The target is methylglyoxal reductase, acetol producing, also called 2,5-diketo-D-gluconic acid reductase B.

Target sequence: MTIPAFGVGTFRLTGQVVIDSVRNALDVGYRAIDTAQIYNNEAEVGQAIAESGIDRDALFITTKIWVDNYAKDKLIPSLQESLKKLRTDYVDLTLIHWPAPGNGVGVDEFMTALAEAKAQGLSRQIGISNFPIAETQAAMAAVGKDQIATNQIELSPYLQSPKLVSFLKQQNIAITSYMTLAYGKILKDKVINAIAQRHQATPAQVALAWALQSGFSVIPSSTKRENLASNLLAQQLTLTQADMAEIAGLDRGGREVSPDGLAARWDD
Starting nanobody: EVQLVESGGGLVQAGGSLRLSCVASGITIGLDITAWYRQPPGNERDWVATIWYNYTMYADSVKGRFTVSRDNAKNTLYLQMNSLEPEDTATYYCWDNNEKIWGQGTLVTVSS

In silico complex, binder last:
């Protein structure tokens, strides 16, 4: 039932690149993998998993329903197609990818369809992604807050979203951070690098440790095996209260991903 | 170096059509969010259309009249604008989310 604290993301990775990345991640110890219907890489992820020889029960696989598939007659067939590409009978977690206001399918409809997919055993857990407070409340009203395993949202030292994070924690909804490194901008940050130097760690490890100590799961990606291994070691890094206070000061509303047409109005 | 260059703007009568191009270098159009925006004279920049992977989205004001598409061989984003109205008069910009860059813009003037 618990969302793994650390997984590998596959956004923007396709073809052989994503096969190699997932294979390398599994080799160095990752057991949670995050993909989505829109990434056009579920078949390649499934191939890498199959070639790994790792038991399905040892893996935590997440995919996400794309906005075109939110209607009640499309959601479950689309997930079945995802399962075929992933070469498995079930995923551990399925997310609604975006609120997509104006899409023509309301929150009650797509959340109820997602809950039915869980009831059919296609997904062991269900959740949401990119949902601000009002949209999260609507999802909670549709299926019950206990049914929402996580809200996967953009969180980094530059975008800490204190209103939304506080709300989700109050509701006991898990939080999964994406874009924790802000397209790599965090790696060049002066404060992050100073903290990294004090701990003899990398700036990526500092940002990931910050997210973990803030109570978030993380899903960093890399095309390089050494970075996949190095990122995983962030779980061994303990930042001090002073470190965490310095990082809190970096919040600047630096949102990297908010596509018009998909995103709802943000609280932060 | 990442660069976006728009072209194809001009003067057209209401009801007419234009096709705008955005030629990209240093990035692959469509793997990250890329979009068309427009800035009417004296107004703020408004979203027009987005392409992300194979998914396209449109502002309500242009649905059914405008079509965004991509030519992978030319790494070029297109905006086909049909049934143009005077309200479509604007400078049209291409946007890349990954690099946070705009093109220089191309002016479209729709006369009544």
């Amino acid at each position: 039932m618990t969302i793994p604290a650390f997984g590998v993301g596959t956004f923007r990775l396709t073809g052989q690149v994503v096969i190699d990345s997932v294979r390398n991640a599994l080799d160095v110890g990752y057991r949670a993998i995050d993909t989505a219907q829109i990434y056009n890489n579920e078949a390649e992820v499934g191939q890498a998993i199959a070639e790994s020889g790792i038991d399905r029960d040892a893996l935590f696989i997440t995919t996400k329903i794309w906005v075109d598939n939110y209607a009640k007659d499309k959601l479950i067939p689309s997930l079945q197609e995802s399962l075929k590409k992933l070469r498995t009978d079930y995923v551990d977690l399925t997310l609604i990818h975006w609120p997509a206001p104006g899409n023509g399918v309301g929150v009650d409809e797509f959340m109820t369809a997602l809950a039915e997919a869980k009831a059919q055993g296609l997904s062991r857990q269900i959740g949401i992604s990119n949902f601000p407070i009002a949209e999260t409340q609507a999802a909670m009203a549709a299926v019950g807050k206990d049914q929402i395993a996580t809200n996967q949202i953009e969180l980094s030292p530059y975008l800490q979203s204190p209103k939304l994070v506080s709300f989700l924690k109050q509701q006991n909804i898990a939080i999964t951070s994406y874009m924790t490194l802000a397209y790599g901008k965090i790696l060049k940050d002066k404060v992050i690098n100073a903290i990294a130097q004090r701990h003899q760690a990398t700036p990526a490890q500092v940002a990931l440790a910050w997210a973990l100590q803030s109570g978030f799961s993380v899903i960093p990606s890399s095309t390089k095996r050494e970075n996949l291994a190095s990122n995983l070691l962030a779980q061994q890094l303990t930042l001090t209260q002073a470190d965490m206070a310095e990082i809190a000061g970096l919040d600047r509303g630096g949102r990297e991903v908010s596509p018009d047409g998909l995103a709802a109005r943000w609280d932060d | 170096e990442v660069q976006l260059v728009e072209s194809g703007g001009g003067l057209v009568q209401a009801g007419g059509s234009l096709r705008l191009s955005c030629v990209a270098s240093g990035i692959t159009i469509g793997l990250d969010i890329t979009a068309w925006y427009r800035q009417p004279p004296g107004n703020e920049r408004d979203w027009v259309a987005t392409i992300w992977y194979n998914y396209t989205m449109y502002a309500d004001s242009v649905k059914g009249r405008f079509t965004v598409s991509r030519d992978n061989a030319k790494n070029t984003l297109y905006l086909q604008m049909n049934s143009l109205e005077p309200e479509d008069t604007a400078t049209y910009y291409c946007w890349d989310n990954n690099e946070k860059i705009w093109g220089q813009g191309t002016l479209v003037t729709v006369s009544s």

Every structure and every verdict on binding below is inferred by computation; nothing here was measured.

## Round 1: p.Asn97Trp

The starting nanobody is the first reference, and its residues are numbered sequentially along the chain. Asn97 sits in CDR3, where its side chain hydrogen-bonds to the backbone of the target's Glu256. The edit replaces this small polar residue with a large aromatic one.

As a variant of the reference, p.Asn97Trp is predicted to be a weaker binder of the target, so the reference stays. Trp97 now lies against the target's Ser258 and Pro259, and the hydrogen bond is gone. Elsewhere, the binder's Tyr55 gains contact with Leu262. A likely reason is that the new aromatic surface does not repay the lost polar link.

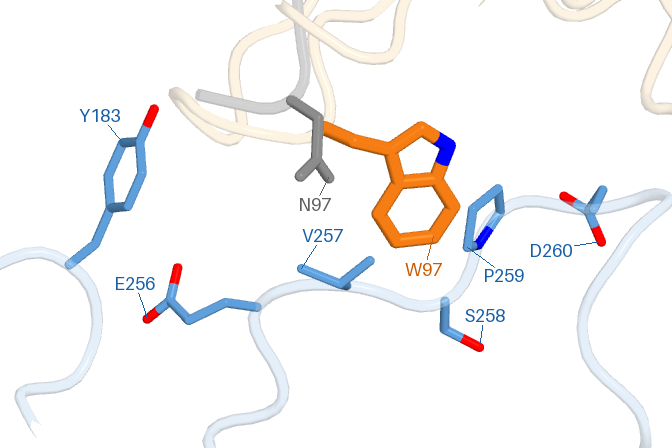
Close-up of p.Asn97Trp, with the old side chain in gray, the new one in orange and target residues including Glu256, Ser258 and Pro259 in blue. The close-ups each come from a single predicted structure, whose polar contacts are dashed; some don't hold up in repeat predictions, and the text doesn't count them.

## Round 2: p.Lys100Arg

Lys100, also in CDR3, meets the target's Glu256 in three ways: a salt bridge, a hydrogen bond to its backbone, and packing. The edit keeps the positive charge but changes the group that carries it.

Binding-wise, the p.Lys100Arg variant is predicted to be impaired, and the reference is retained. Arg100 keeps the packing and the backbone hydrogen bond but not the salt bridge. The binder's Asp32, in CDR1, also loses its salt bridge with the target's Arg12. The loss of two ionic contacts may explain the result.

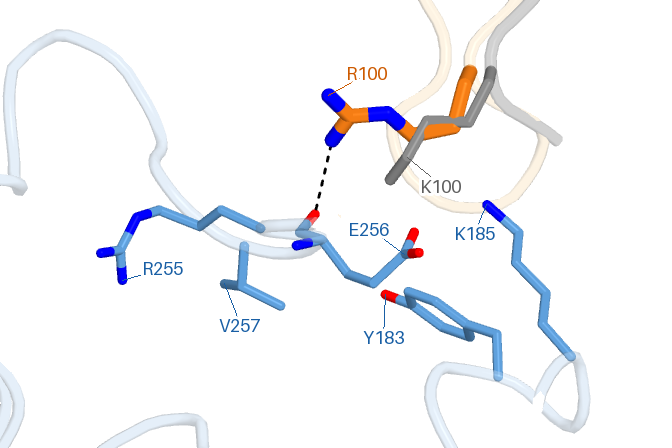
Close-up of p.Lys100Arg, with the target's Lys185 and Glu256 among the residues drawn.

## Round 3: p.Asn97Val

This edit returns to Asn97 and its hydrogen bond to the backbone of Glu256. Valine is similar in size to asparagine, but its side chain is purely hydrophobic.

For the p.Asn97Val variant, the predicted strength of binding shrinks greatly, and the reference does not change. The model does not place Val97 with confidence, so no new contacts can be read. Valine's side chain cannot form a hydrogen bond, which probably matters here.

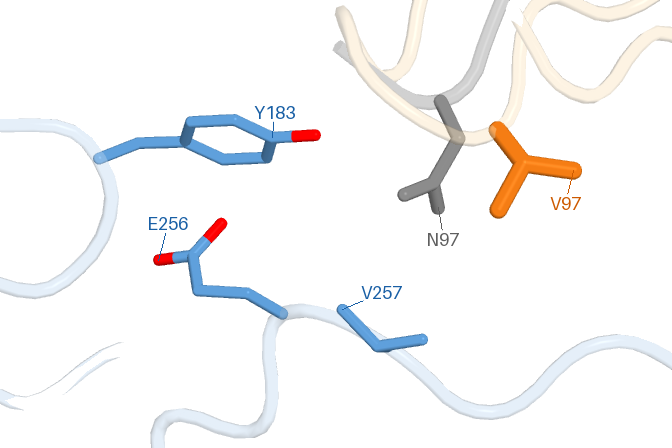
Close-up of p.Asn97Val, with the target's Tyr183, Glu256 and Val257.

## Round 4: p.Asn97Ala

The same asparagine is now cut back to alanine, which removes the polar group without adding bulk.

As a variant of the reference, p.Asn97Ala is predicted to be a far weaker binder of the target, and the reference stands. Ala97 also lacks a reliable modelled position. Tryptophan, valine and alanine differ widely in size, yet all three lose the hydrogen bond to Glu256, which suggests that the polar side chain is what counts.

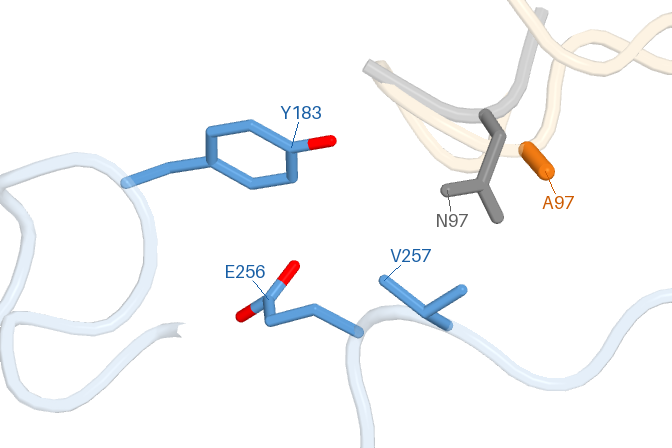
Close-up of p.Asn97Ala, with the target's Tyr183, Glu256 and Val257.

## Round 5: p.Tyr55Trp

Tyr55 lies in CDR2, against the target's Ile38, Trp66 and Asp68. The edit exchanges one aromatic side chain for a larger one.

Binding-wise, the p.Tyr55Trp variant is predicted to be improved, and it becomes the reference. Trp55 packs on Trp66, Val67 and Leu262 and hydrogen-bonds to Asp68. Nearby, the binder's Trp47 loses Gly261, while Met57 exchanges Leu262 for Gly102. Tryptophan offers a broad nonpolar surface and a polar N–H, which plausibly suits a greasy patch beside an acid.

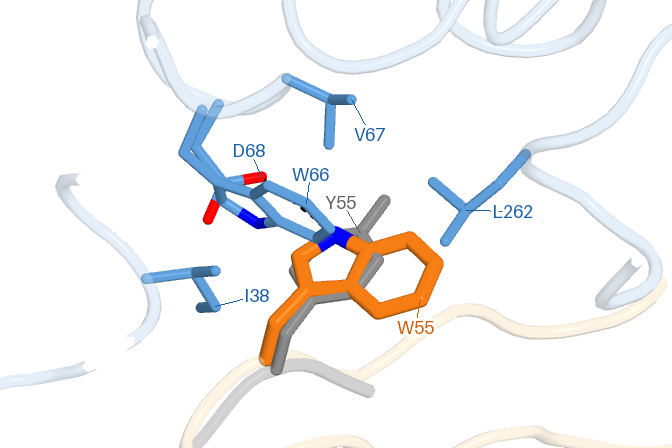
Close-up of p.Tyr55Trp, with the target's Ile38, Trp66, Val67, Asp68 and Leu262.

## Round 6: p.Trp52Leu

Trp52, also in CDR2, packs on the target's Phe11, Trp66, Trp98 and Leu262. The edit puts a smaller, still hydrophobic side chain in its place.

For the p.Trp52Leu variant, the predicted strength of binding grows, and this design is the new reference. Leu52 touches only Ile38 and Trp66. Asp32 gains packing on Phe11 and Tyr183 and a hydrogen bond to Tyr183, while Met57 loses Gly102 and Asn98 loses its hydrogen bond to Tyr183. Perhaps the smaller side chain relieves crowding and lets its neighbors settle.

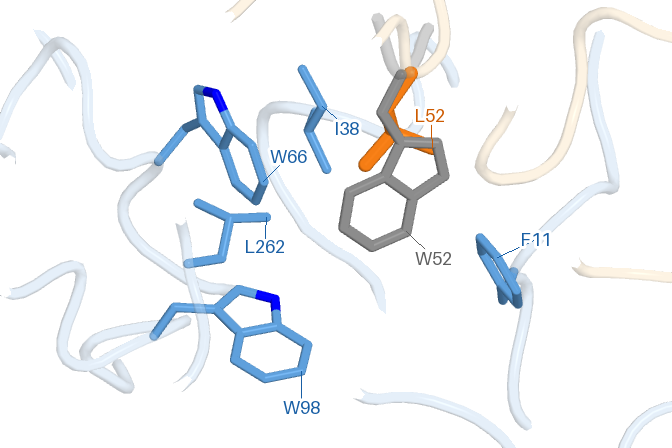
Close-up of p.Trp52Leu, with the target's Phe11, Ile38, Trp66, Trp98 and Leu262.

## Round 7: p.Thr34Met

Thr34 is in CDR1 but has no steady contact with the target. The edit makes it longer and more hydrophobic.

As a variant of the reference, p.Thr34Met is predicted to be about as effective a binder of the target, and it is not carried forward. Met34 does not touch the target either. Thr50 gains a hydrogen bond to the backbone of Asp260 and Asn98 gains one to Tyr183, but Asp32 loses its contacts with Phe11 and Tyr183. These gains and losses may roughly cancel.

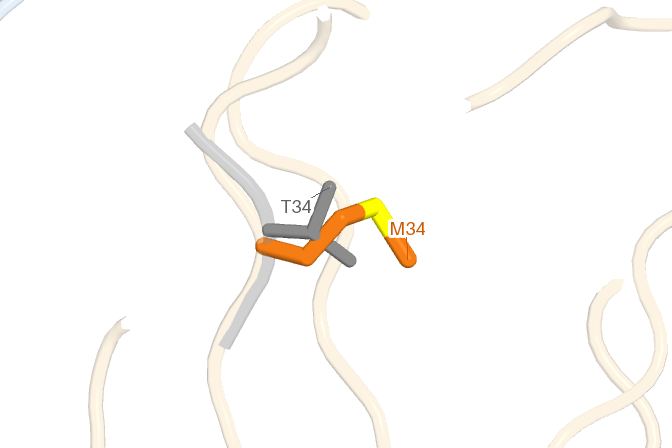
Close-up of p.Thr34Met, where no target residue is close enough to be drawn.

## Round 8: p.Met57Gly

Met57, in CDR2, packs on the target's Gly261. The edit removes its side chain altogether.

Binding-wise, the p.Met57Gly variant is predicted to be improved, and it replaces the reference. Gly57 makes no steady contact of its own. Thr50 gains a hydrogen bond to the backbone of Asp260, while Leu52 loses Ile38. These contacts do not clearly explain the gain, though the space left by methionine may help.

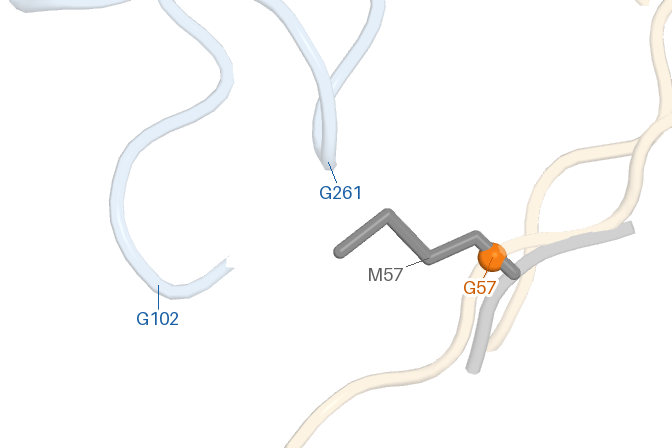
Close-up of p.Met57Gly, with the target's Gly102 and Gly261.

## Round 9: p.Ile33Val, p.Tyr53Arg and p.Lys100Arg

Three edits arrive together. Ile33, in CDR1, packs on Pro259. Tyr53, in CDR2, packs on Phe11, Ile38 and Tyr39 and hydrogen-bonds to the backbone of Arg12. Lys100 holds Glu256 as before.

For the triple variant, the predicted strength of binding shrinks, so the reference stays. Val33 keeps Pro259, and Arg100 keeps its contacts with Glu256, though it lies close to the like-charged Lys185. Arg53 retains only Ile38 and a hydrogen bond to the backbone of Tyr39. The lost aromatic surface at 53 may contribute, but the edits cannot be separated.

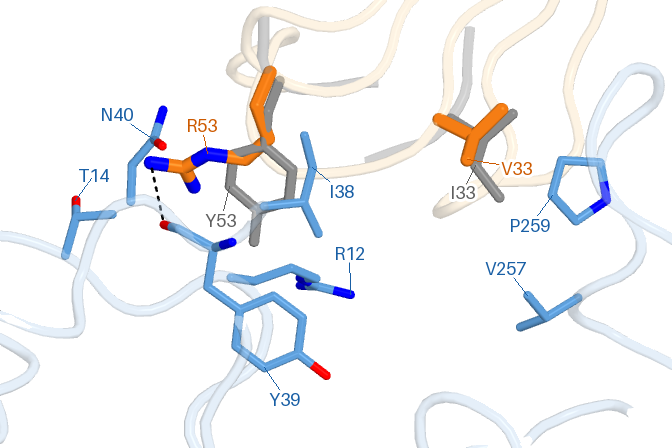
Close-up of p.Tyr53Arg and p.Ile33Val, with target residues including Arg12, Ile38, Tyr39 and Pro259.

## Round 10: p.Leu31Arg, p.Tyr53Val and p.Asn97Arg

Leu31, in CDR1, packs on the target's Arg12. Tyr53 has the contacts just described, and Asn97 now hydrogen-bonds to Tyr183 as well as to the backbone of Glu256.

As a variant of the reference, the triple edit is predicted to be a far weaker binder of the target, and the reference is kept. Arg31 sits near Arg12, and Val53 makes only marginal contact with Ile38 and Asn40. Arg97 keeps both hydrogen bonds and packs on Tyr183 and Val257, but Lys100 loses its hydrogen bond to Glu256. Repulsion between like charges at Arg12 is one plausible factor among several.

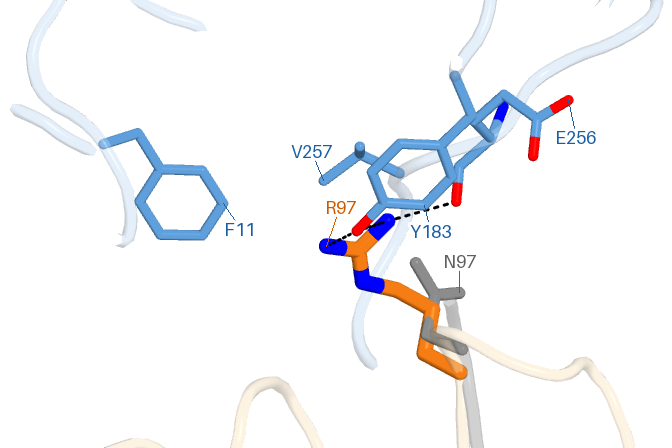
Close-up of p.Asn97Arg, with the target's Phe11, Tyr183, Glu256 and Val257.

## Round 11: p.Leu52Ala

Leu52 packs on the target's Trp66. The edit trims it to alanine.

Binding-wise, the p.Leu52Ala variant is predicted to be impaired, and the reference is unchanged. Ala52 has no steady contact. Leu31 gains a backbone hydrogen bond to Arg12, but Asp32 and Asn97 lose their contacts with Tyr183. Alanine is probably too small to fill this spot.

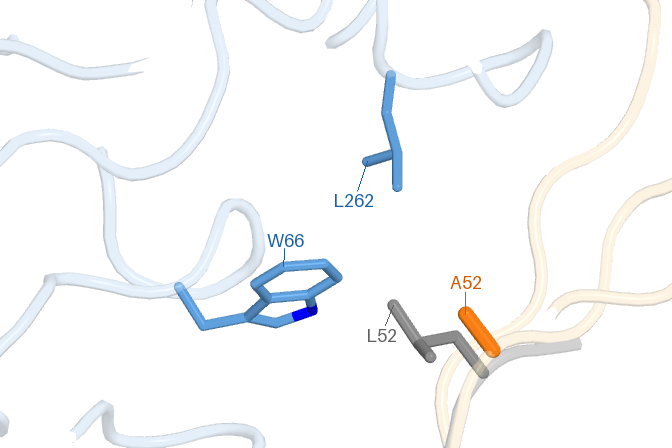
Close-up of p.Leu52Ala, with the target's Trp66 and Leu262.

## Round 12: p.Tyr53Arg, p.Asn97Tyr and p.Asn98Phe

Tyr53 and Asn97 start with the contacts already given. Asn98, their CDR3 companion in this round, hydrogen-bonds to Arg12 and packs on Tyr183.

For this triple variant, the predicted strength of binding shrinks, and the reference remains. Arg53 keeps only Ile38. Tyr97 packs on Pro259 and hydrogen-bonds to the backbone of Asp260 instead of Glu256. Phe98 spreads over Phe11, Arg12, Met179, Tyr183 and Val257, while Asp32 loses Tyr183. The broad contact of Phe98 evidently does not offset the rest, but no single edit can be blamed.

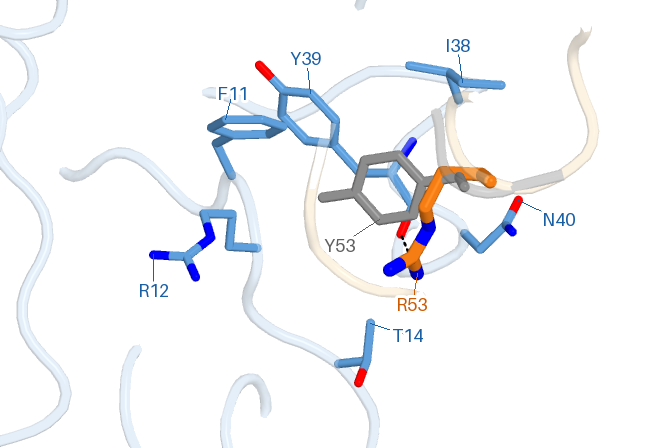
Close-up of p.Tyr53Arg, with target residues including Phe11, Arg12, Ile38 and Tyr39.

## Round 13: p.Ile33Phe, p.Thr34Met and p.Asn98Phe

Ile33 packs on Pro259, Thr34 touches nothing on the target, and Asn98 has the Arg12 and Tyr183 contacts noted above.

As a variant of the reference, this combination is predicted to be a stronger binder of the target, and it becomes the reference. Phe33 packs on Ser258 and Pro259, and Phe98 on Tyr183. Asp32 loses its salt bridge with Arg12, and Leu52 loses Trp66. Added aromatic surface is the likely benefit, but it cannot be divided between positions 33 and 98. Met34 still has no contact.

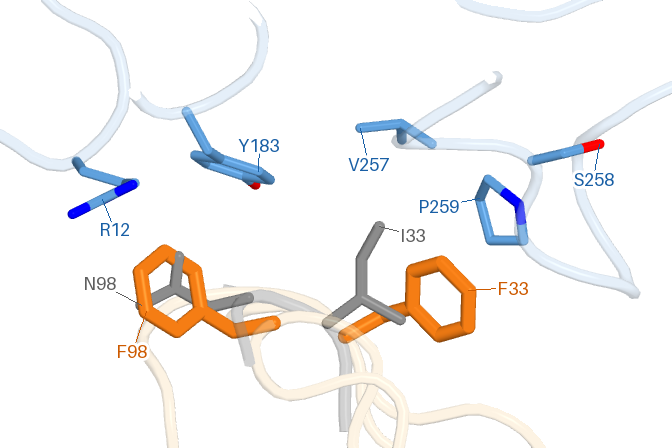
Close-up of p.Ile33Phe and p.Asn98Phe, with the target's Arg12, Tyr183, Val257, Ser258 and Pro259.

## Round 14: p.Tyr53Phe

Tyr53 still packs on Phe11, Ile38 and Tyr39 and hydrogen-bonds to the backbone of Arg12. The edit removes only its hydroxyl.

Binding-wise, the p.Tyr53Phe variant is predicted to be essentially unchanged, and the reference keeps its tyrosine. Phe53 retains all the packing and loses the hydrogen bond. The aromatic ring therefore seems to matter more than the hydroxyl.

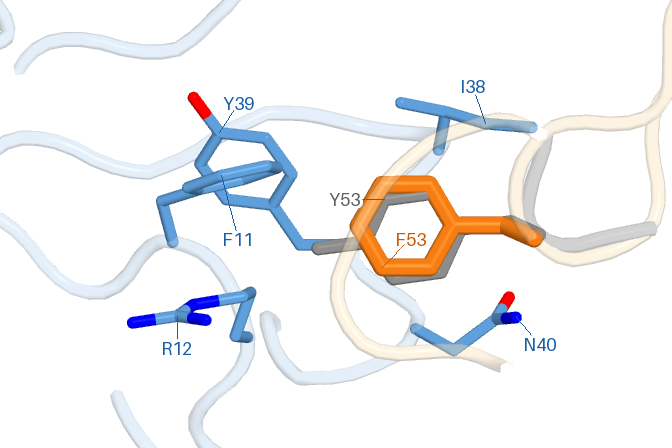
Close-up of p.Tyr53Phe, with target residues including Phe11, Arg12, Ile38 and Tyr39.

## Round 15: p.Leu31Asp

Leu31 now makes only faint contact with Arg12 and Tyr183. The edit introduces a negative charge.

For the p.Leu31Asp variant, the predicted strength of binding persists at about the same level, and the edit is not adopted. Asp31 forms a salt bridge with Arg12, packs on it, and adds a backbone hydrogen bond. Phe98 also reaches Arg12, but Asp32 loses its packing on Tyr183, which may offset the gain.

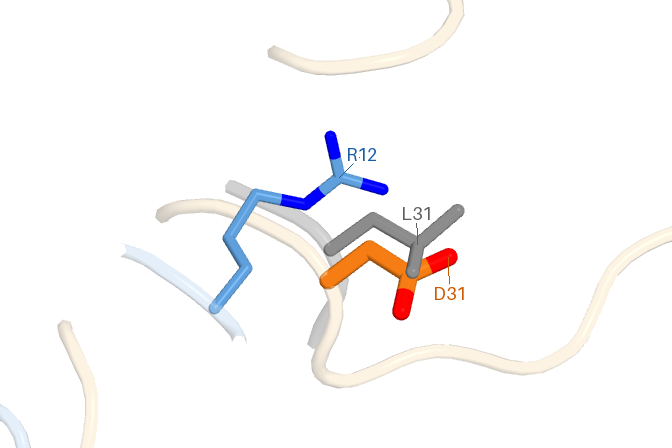
Close-up of p.Leu31Asp, with the target's Arg12.

## Round 16: p.Phe33Tyr

Phe33 packs on Ser258 and Pro259. The edit adds a hydroxyl to the ring.

As a variant of the reference, p.Phe33Tyr is predicted to be about as effective a binder of the target, so phenylalanine stays. Tyr33 keeps the packing and gains a hydrogen bond to the backbone of Ser258. That extra bond seems to add little, perhaps because the ring already does most of the work.

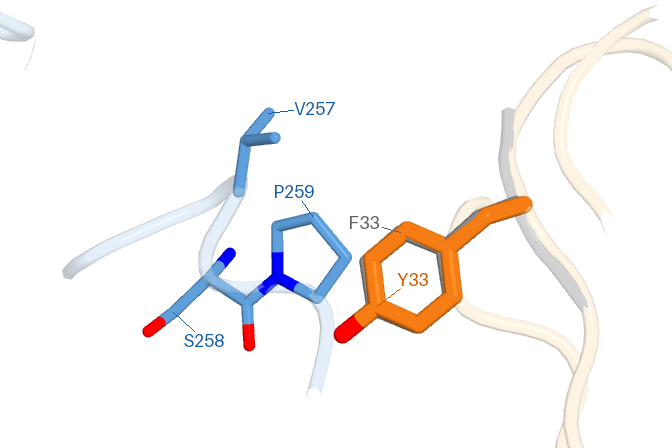
Close-up of p.Phe33Tyr, with the target's Val257, Ser258 and Pro259.

## The best design

The best design is the reference set in round 13. It is predicted to bind far better than the starting nanobody, and it carries Phe33, Met34, Leu52, Trp55, Gly57 and Phe98.

Final sequence: EVQLVESGGGLVQAGGSLRLSCVASGITIGLDFMAWYRQPPGNERDWVATILYNWTGYADSVKGRFTVSRDNAKNTLYLQMNSLEPEDTATYYCWDNFEKIWGQGTLVTVSS

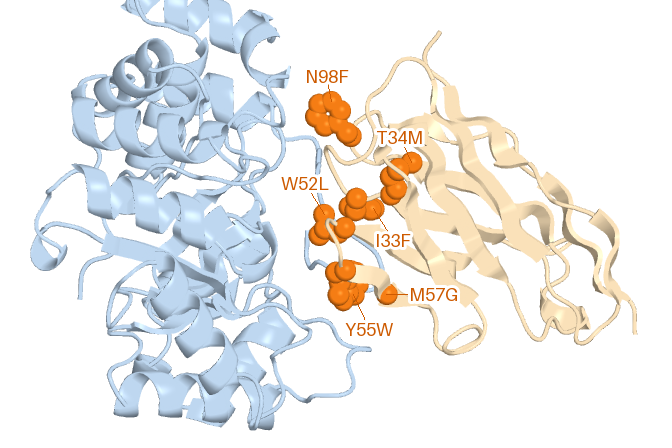
The whole final complex, with the target in pale blue, the binder in pale orange and the side chains that differ from the start as orange spheres.

## What this target wants from a binder

The predictions favor a polar anchor at the CDR3 tip: Asn97, hydrogen-bonded to the backbone of Glu256. Hydrophobic replacements there fare worse, and the arginine and tyrosine versions were tried only alongside other edits. Lys100 suits the acidic Glu256, and arginine is not an equal substitute in the one round that isolates it.

In CDR2, the predictions favor tryptophan at 55, against Trp66, Val67 and Leu262 and beside Asp68. They favor an aromatic ring at 53, with or without a hydroxyl; arginine and valine appear only in weaker combinations. Position 52 prefers leucine to both tryptophan and alanine, and position 57 prefers glycine to methionine, for reasons the contacts leave unclear.

Aromatic residues at 33, facing Ser258 and Pro259, and at 98, facing Tyr183, look favorable as a pair, though their separate shares are unknown. Near Arg12, an acid at 31 is tolerated, while a positive charge is best avoided on general grounds, since arginine was never tested there alone.